The target is a Tat pathway signal sequence domain protein from Veillonellaceae, or possibly one domain of it: MHVKKIATALFFSVLMTAAVGASGTYWQYDANTQIDMKSAKVSYKSGEKILTFRTVETAEDSISYCTYVYNAAEQTIQLQRMVTKTPTHQYESTFYPESVRTGNATIKARAHMAEMLMQHLGH

The starting binder is a 69-residue minibinder: MLTEREITEEEARRLAPEVVRDFRLRGILEADLRVEVKVRPSDDPRYVYILDIEDEDGELLHEVGVINP

The two are predicted to dock like this:
Amino acid sequence: MHVKKIATALFFSVLMTAAVGASGTYWQYDANTQIDMKSAKVSYKSGEKILTFRTVETAEDSISYCTYVYNAAEQTIQLQRMVTKTPTHQYESTFYPESVRTGNATIKARAHMAEMLMQHLGH
Amino acid sequence: MLTEREITEEEARRLAPEVVRDFRLRGILEADLRVEVKVRPSDDPRYVYILDIEDEDGELLHEVGVINP
Repeated sequence: MHVKKIATALFFSVLMTAAVGASGTYWQYDANTQIDMKSAKVSYKSGEKILTFRTVETAEDSISYCTYVYNAAEQTIQLQRMVTKTPTHQYESTFYPESVRTGNATIKARAHMAEMLMQHLGH
Repeated sequence: MLTEREITEEEARRLAPEVVRDFRLRGILEADLRVEVKVRPSDDPRYVYILDIEDEDGELLHEVGVINP
């Protein structure tokens, strides 16, 4: 019931992202997430549209470089790879695809980001 | 990125709670799911150690590759 606040934050973040078009390869999607616009690729596997894209995601003491794979037909989103860097450590994680329908709020938010990106690309 | 030293097993063990916290914040692990983290040397040359995140029953949930800083 309470996803309206997320949508409002998304509009605010988009409006606050200056000069994303011509000067940037990154879209400041929200306060902590930049989408690497040049990384985004749409392909088709068995007739299903697959979106692959990368993000840079920040927290207080870390930066994570993430690769996502979104299958709109199957309604799955996968954080395929995440490389996290802190001042003292670096680690890499891989994950299985997750169902958007049954996923938690984080999974649904990642899928929403993928849908927004796909719409931006005209797909 | 260049590093002059190899991370030790003790340093990798100290990283484990940071990774678990990060995974909970990102929704990768449920906030109240109890896990155990085991550290082992990596057979993959990209990583120095592997962190095996297991549930209470010993089932593997995630593998995390630790890289030299």

The site is mostly strand, including the target's E57, S64, M82 and Q90 to F95, with loop and helix residues at its margins. The binder's first helix lies across it, and the binder's third strand pairs with the target's backbone at E92. None of these binders has been made or assayed, so every structure and every effect on binding is a prediction.

The first variant changes V to I at position 19, in the helix, and R to V at position 46, in a loop. It scores level with the start and is not kept. I19 rests on the target's Y91 as valine did, though the binder's L15 slips off that ring. V46 gives up a salt bridge to the target's E92, but also removes a positive charge near the target's R81, so the effects may offset each other.

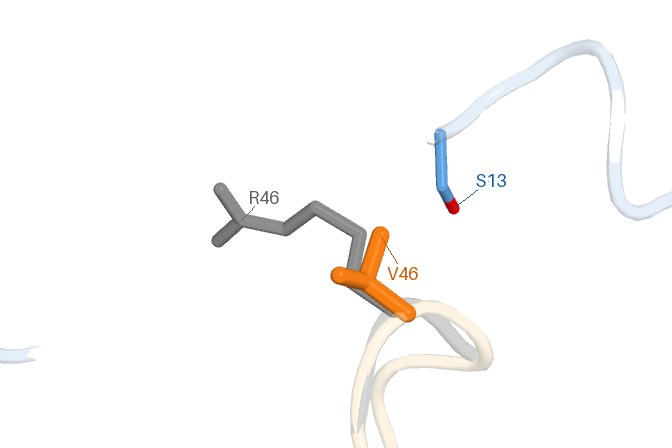
R to V at position 46 near the target's S13, with the old binder overlaid on the new pose, the old side chain gray, the new one orange and target residues blue. Each close-up shows one of several predicted models, with close polar atoms joined by dashes; only those that persist from model to model count as bonds in the text.

With F to H at position 23, in the helix, predicted affinity falls. Phenylalanine lies against the target's M82 and F95, whereas histidine leaves them and hydrogen-bonds to the target's S93. That bond probably cannot repay the loss of hydrophobic packing.

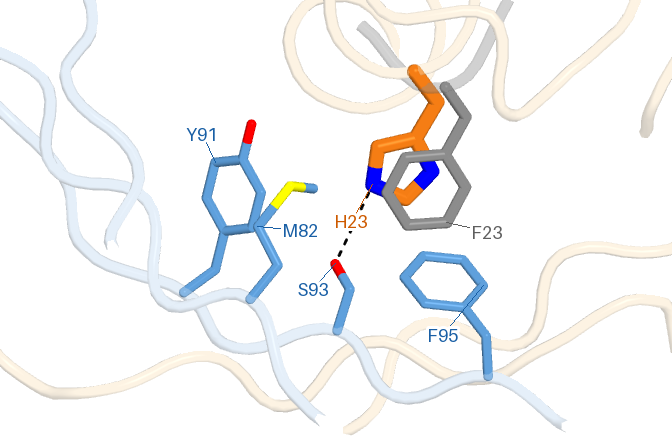
F to H at position 23, with the target's M82, Y91, S93 and F95.

Combining R to A at position 26, in the helix, with G to L at position 65, in the third strand, is strongly disfavored by the calculation. No reliable pose emerges. In the start, R26 forms a salt bridge with the target's E57, hydrogen-bonds to its S64 and leans on its M82, while G65 pairs with the backbone of the target's E92. Alanine cannot reach that far, and leucine may crowd the pairing, but the two effects cannot be separated.

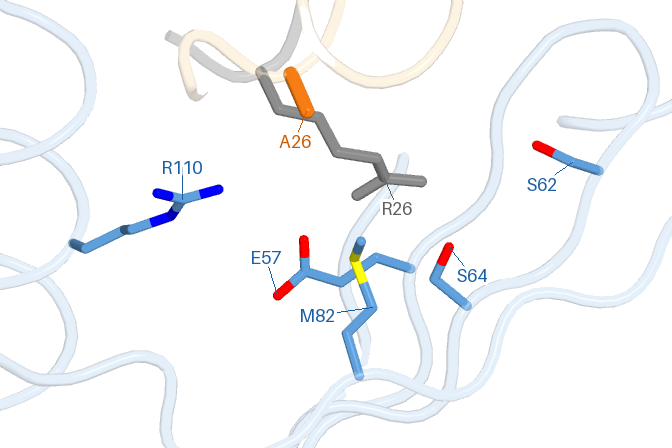
R to A at position 26, with the target's E57, S62, S64, M82 and R110.

Two helix replacements, E to D at position 11 and L to A at position 15, leave the modelled interaction about as strong as before. The shorter A15 keeps contact with the target's H89 but loses its Y91. D11 gains a hydrogen bond involving the backbone with that same histidine, which glutamate only grazed, and this may compensate.

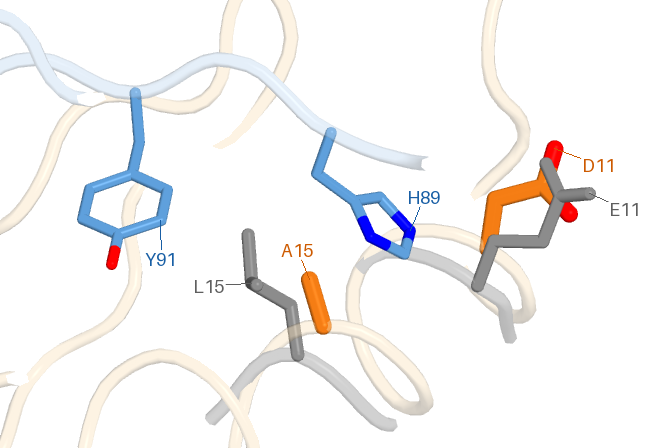
L to A at position 15 and E to D at position 11, with the target's H89 and Y91.

The calculation is also indifferent to M to L at position 1 together with E to V at position 11. Neither residue at the binder's N-terminus holds on to the target, and V11 gives up only a glancing contact with the target's H89.

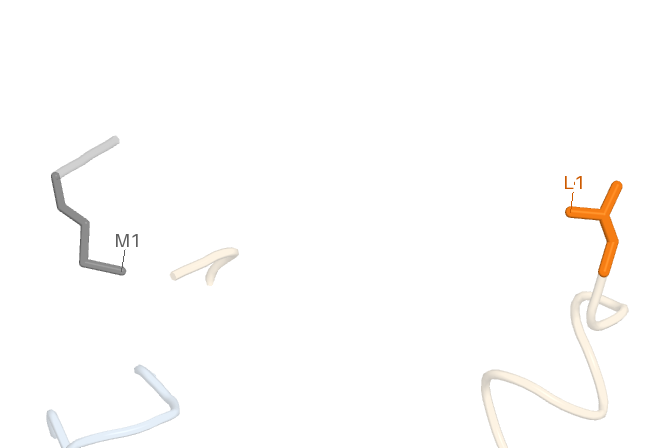
M to L at position 1, with the old binder overlaid on the new pose and no target residue close enough to draw.

On its own, E to F at position 11 makes no appreciable difference to predicted affinity. The ring finds no lasting partner on the target. Since acidic, branched and aromatic side chains are all tolerated, this position appears to contribute little.

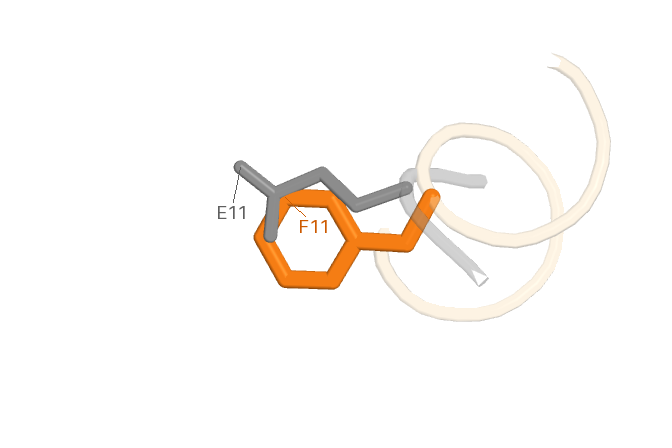
E to F at position 11, with no target residue close enough to draw.

The variant with I to L at position 67, in the loop after the third strand, scores above the start and becomes the best design so far. Like isoleucine, leucine pairs its backbone with the target's Q90 and sits against Q90 and Y91. The binder's neighboring N68 now adds a backbone hydrogen bond to Q90. Moving the side-chain branch away from the backbone may let this segment settle more comfortably.

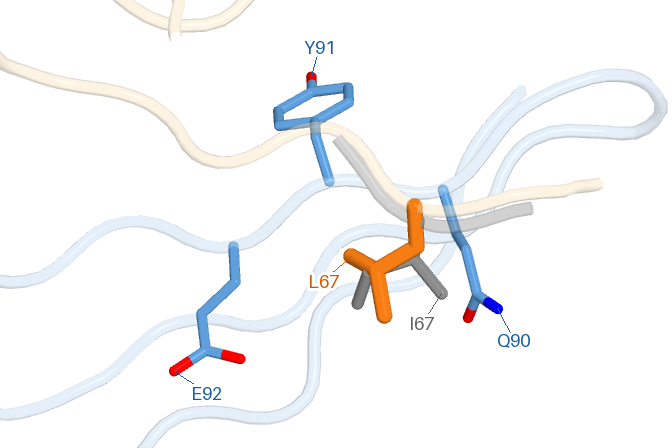
I to L at position 67, with the target's Q90, Y91 and E92.

On that background, V to N at position 66, in the third strand, weakens the modelled interaction. Both residues only brush the target around Q90 and Y91, but contacts change elsewhere. The binder's R26 loses its salt bridge to the target's E57 and N68 loses its bond to the target's Q90, while new hydrogen bonds form to the target's S62 and N104. Asparagine suits a strand less well than valine, so it may disturb how the binder is seated.

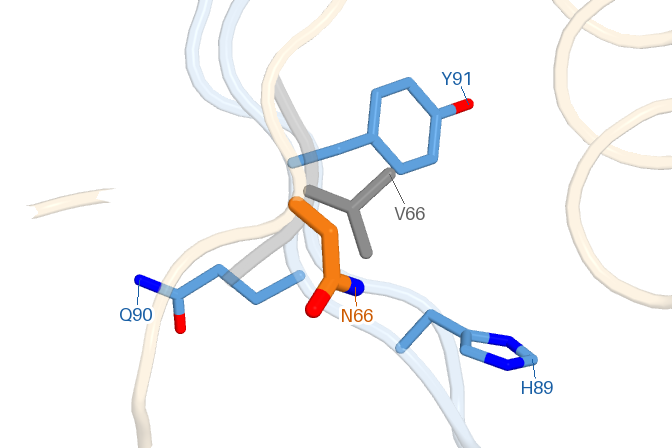
V to N at position 66, with the target's H89, Q90 and Y91.

Predicted affinity drops below that of the best design so far with L to E at position 15 and R to M at position 26. E15 touches the target's H89 but no longer its Y91. Methionine packs against the target's M82 and T84, yet lacks arginine's links to E57 and S64 and the backbone hydrogen bond to T106 seen in the best design so far. The missing polar contacts are a plausible cause, though either replacement could contribute.

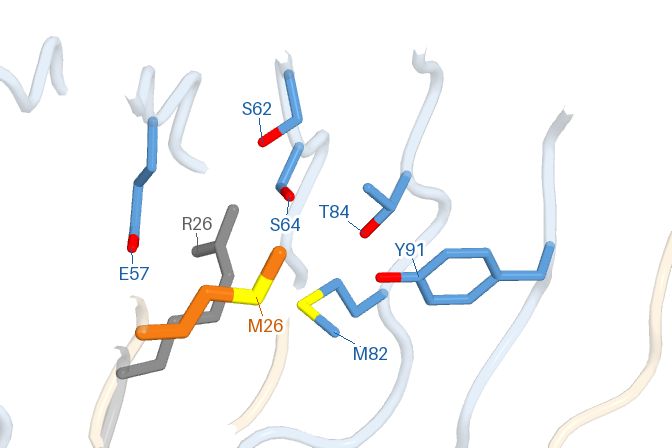
R to M at position 26, with the target's E57, S62, S64, M82, T84 and Y91.

R to Q at position 26, made alone, is disfavored by the calculation. Glutamine preserves the contact with the target's M82 and the backbone bond to its T106, but loses E57 and S64. This points to arginine's charged tip as the valuable part, since a shorter, neutral polar group does not substitute for it.

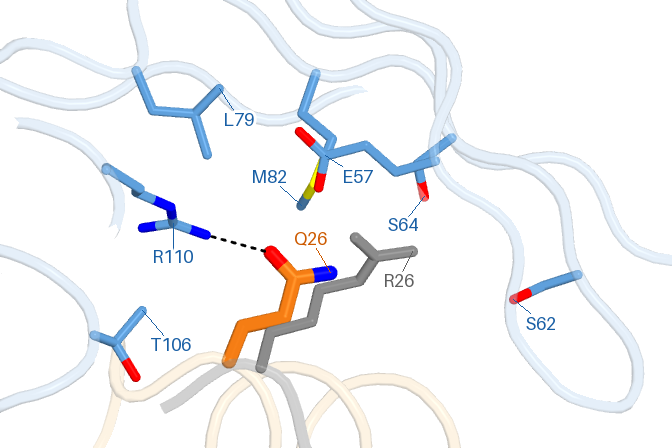
R to Q at position 26, with the target's E57, S64, M82 and T106 among the surrounding residues.

The modelled interaction gets weaker with L to S at position 15 and Y to R at position 47, a loop residue. Serine keeps the target's H89 and loses its Y91. Y47 both hydrogen-bonds to the target's E92 and packs against it; R47 forms a salt bridge there instead, while the binder's R46 loses its own. Because alanine at position 15 was tolerated in another pairing, the lost tyrosine is a reasonable suspect, though it is not tested alone.

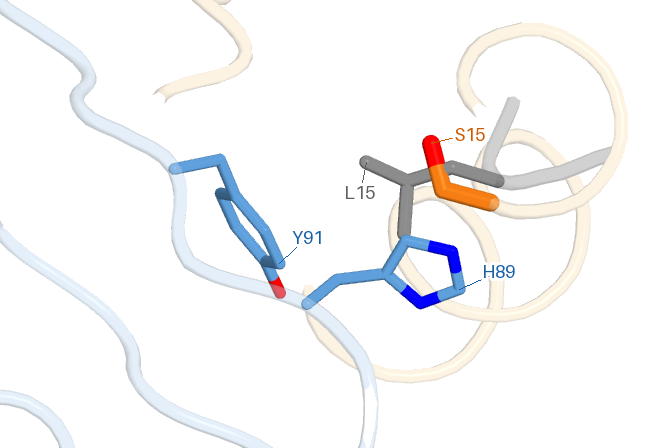
L to S at position 15, with the target's H89 and Y91.

A variant carrying R to F at position 26 and G to E at position 65 scores below the best design so far. Phenylalanine fits against the target's E57, S64, C66 and M82, but cannot supply a salt bridge or side-chain hydrogen bond. E65 maintains the backbone pairing with the target's E92, so glycine is not required for it, although the binder's R46 and N68 lose their polar contacts. The result is consistent with position 26 needing charge as well as bulk, with the effect of E65 unresolved.

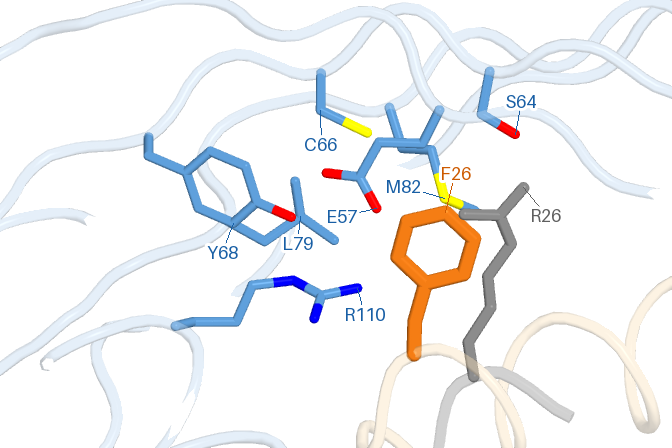
R to F at position 26, with the target's E57, S64, C66 and M82 among the surrounding residues.

Predicted affinity falls with V to A at position 19. Alanine scarcely reaches the target's Y91, which both valine and isoleucine cover, so a larger hydrophobic side chain seems necessary. The binder's R26 also trades its backbone bond with the target's T106 for one with the target's R110, bringing like charges close.

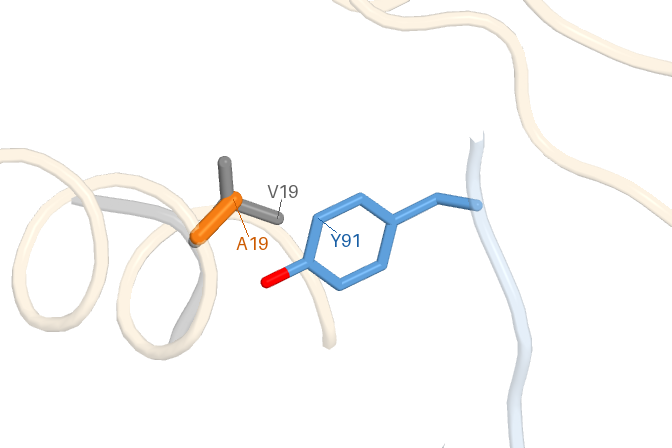
V to A at position 19, with the target's Y91.

Two loop replacements, L to T at position 33 and R to G at position 46, score about the same as the best design so far and are not kept. Position 33 stays clear of the target either way. The pose shifts, and the binder loses both the R46 salt bridge to the target's E92 and the R26 bond to the target's T106. As with valine at position 46, that salt bridge looks dispensable.

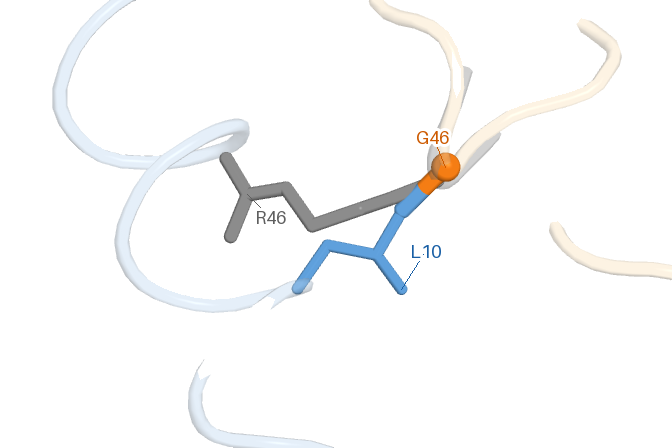
R to G at position 46 near the target's L10, with the old binder overlaid on the new pose.

The calculation disfavors E to F at position 30, in the loop after the helix. Neither residue makes a persistent contact with the target. The binder's R26 loses its bond to the target's T106, but the previous variant tolerated that loss, so the contacts leave this result unexplained.

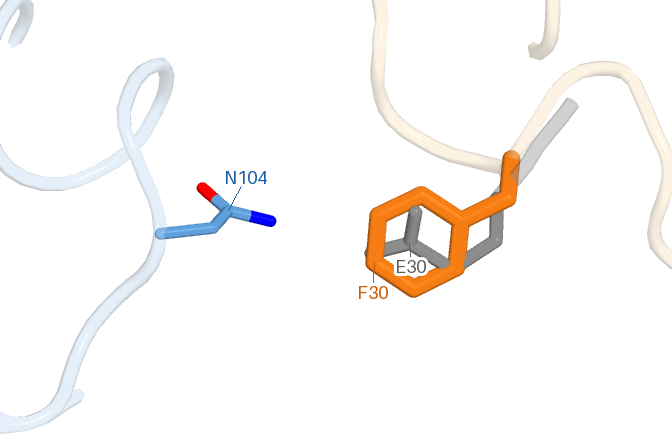
E to F at position 30, with the target's N104.

With I to V at position 7, in the N-terminal loop, and L to R at position 25, in the helix, the modelled interaction gets stronger, and both replacements are kept. V7 loses a marginal contact with the target's H89, while R25 just reaches the target's A59, which leucine did not. The binder's N68 loses its bond to the target's Q90, so that bond is evidently not essential. These small changes do not explain the gain, and neither replacement can be credited alone.

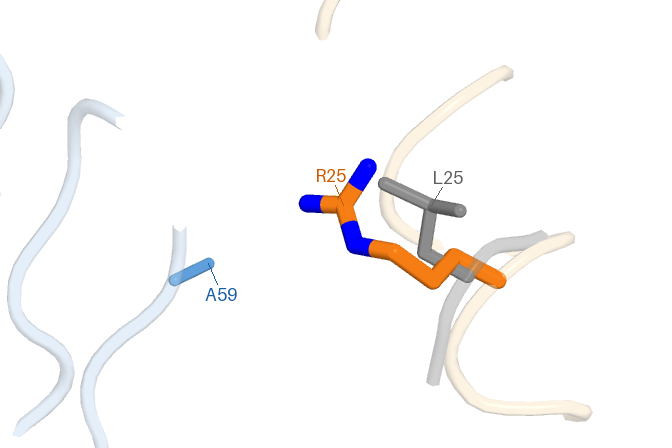
L to R at position 25, with the target's A59.

This is the best design of the run, carrying V7, R25 and L67. It scores far above the start, and its interface is modelled with confidence: MLTEREVTEEEARRLAPEVVRDFRRRGILEADLRVEVKVRPSDDPRYVYILDIEDEDGELLHEVGVLNP

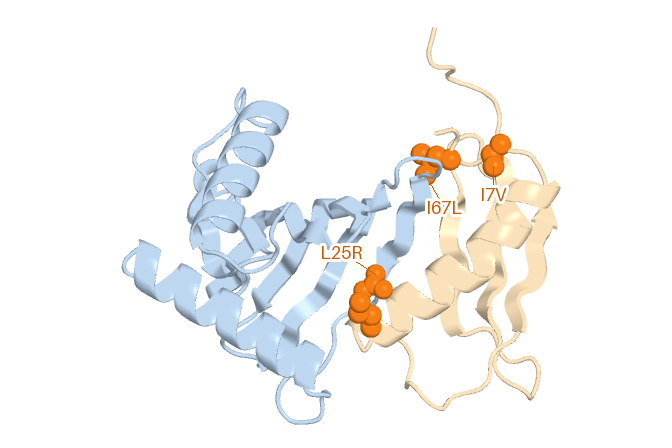
The final complex, with the target pale blue, the binder pale orange and side chains that differ from the start as orange spheres.

The predictions favor a binder that covers the target's exposed aromatic rings with hydrophobic side chains. The target's Y91 is met by the binder's L15, V19, V64 and L67, with a hydrogen bond from D22, and the target's F95 by the binder's F23, I28 and H62. Position 19 prefers valine or isoleucine to alanine, position 23 phenylalanine to histidine, and position 67 leucine to isoleucine. Arginine is favored at position 26, where it can reach the target's E57 and S64 while lying against M82.

Along the strand edge, the modelled interface relies on backbone pairing from binder positions 65 and 67 to the target's E92 and Q90. Valine is preferred to asparagine between them, and G65 and Y47 are prudent to retain, though neither was changed alone. Positions 1, 11, 33 and 46 appear permissive. The calculations argue against removing the charge at position 26, thinning the packing at positions 19 and 23, or putting phenylalanine at position 30.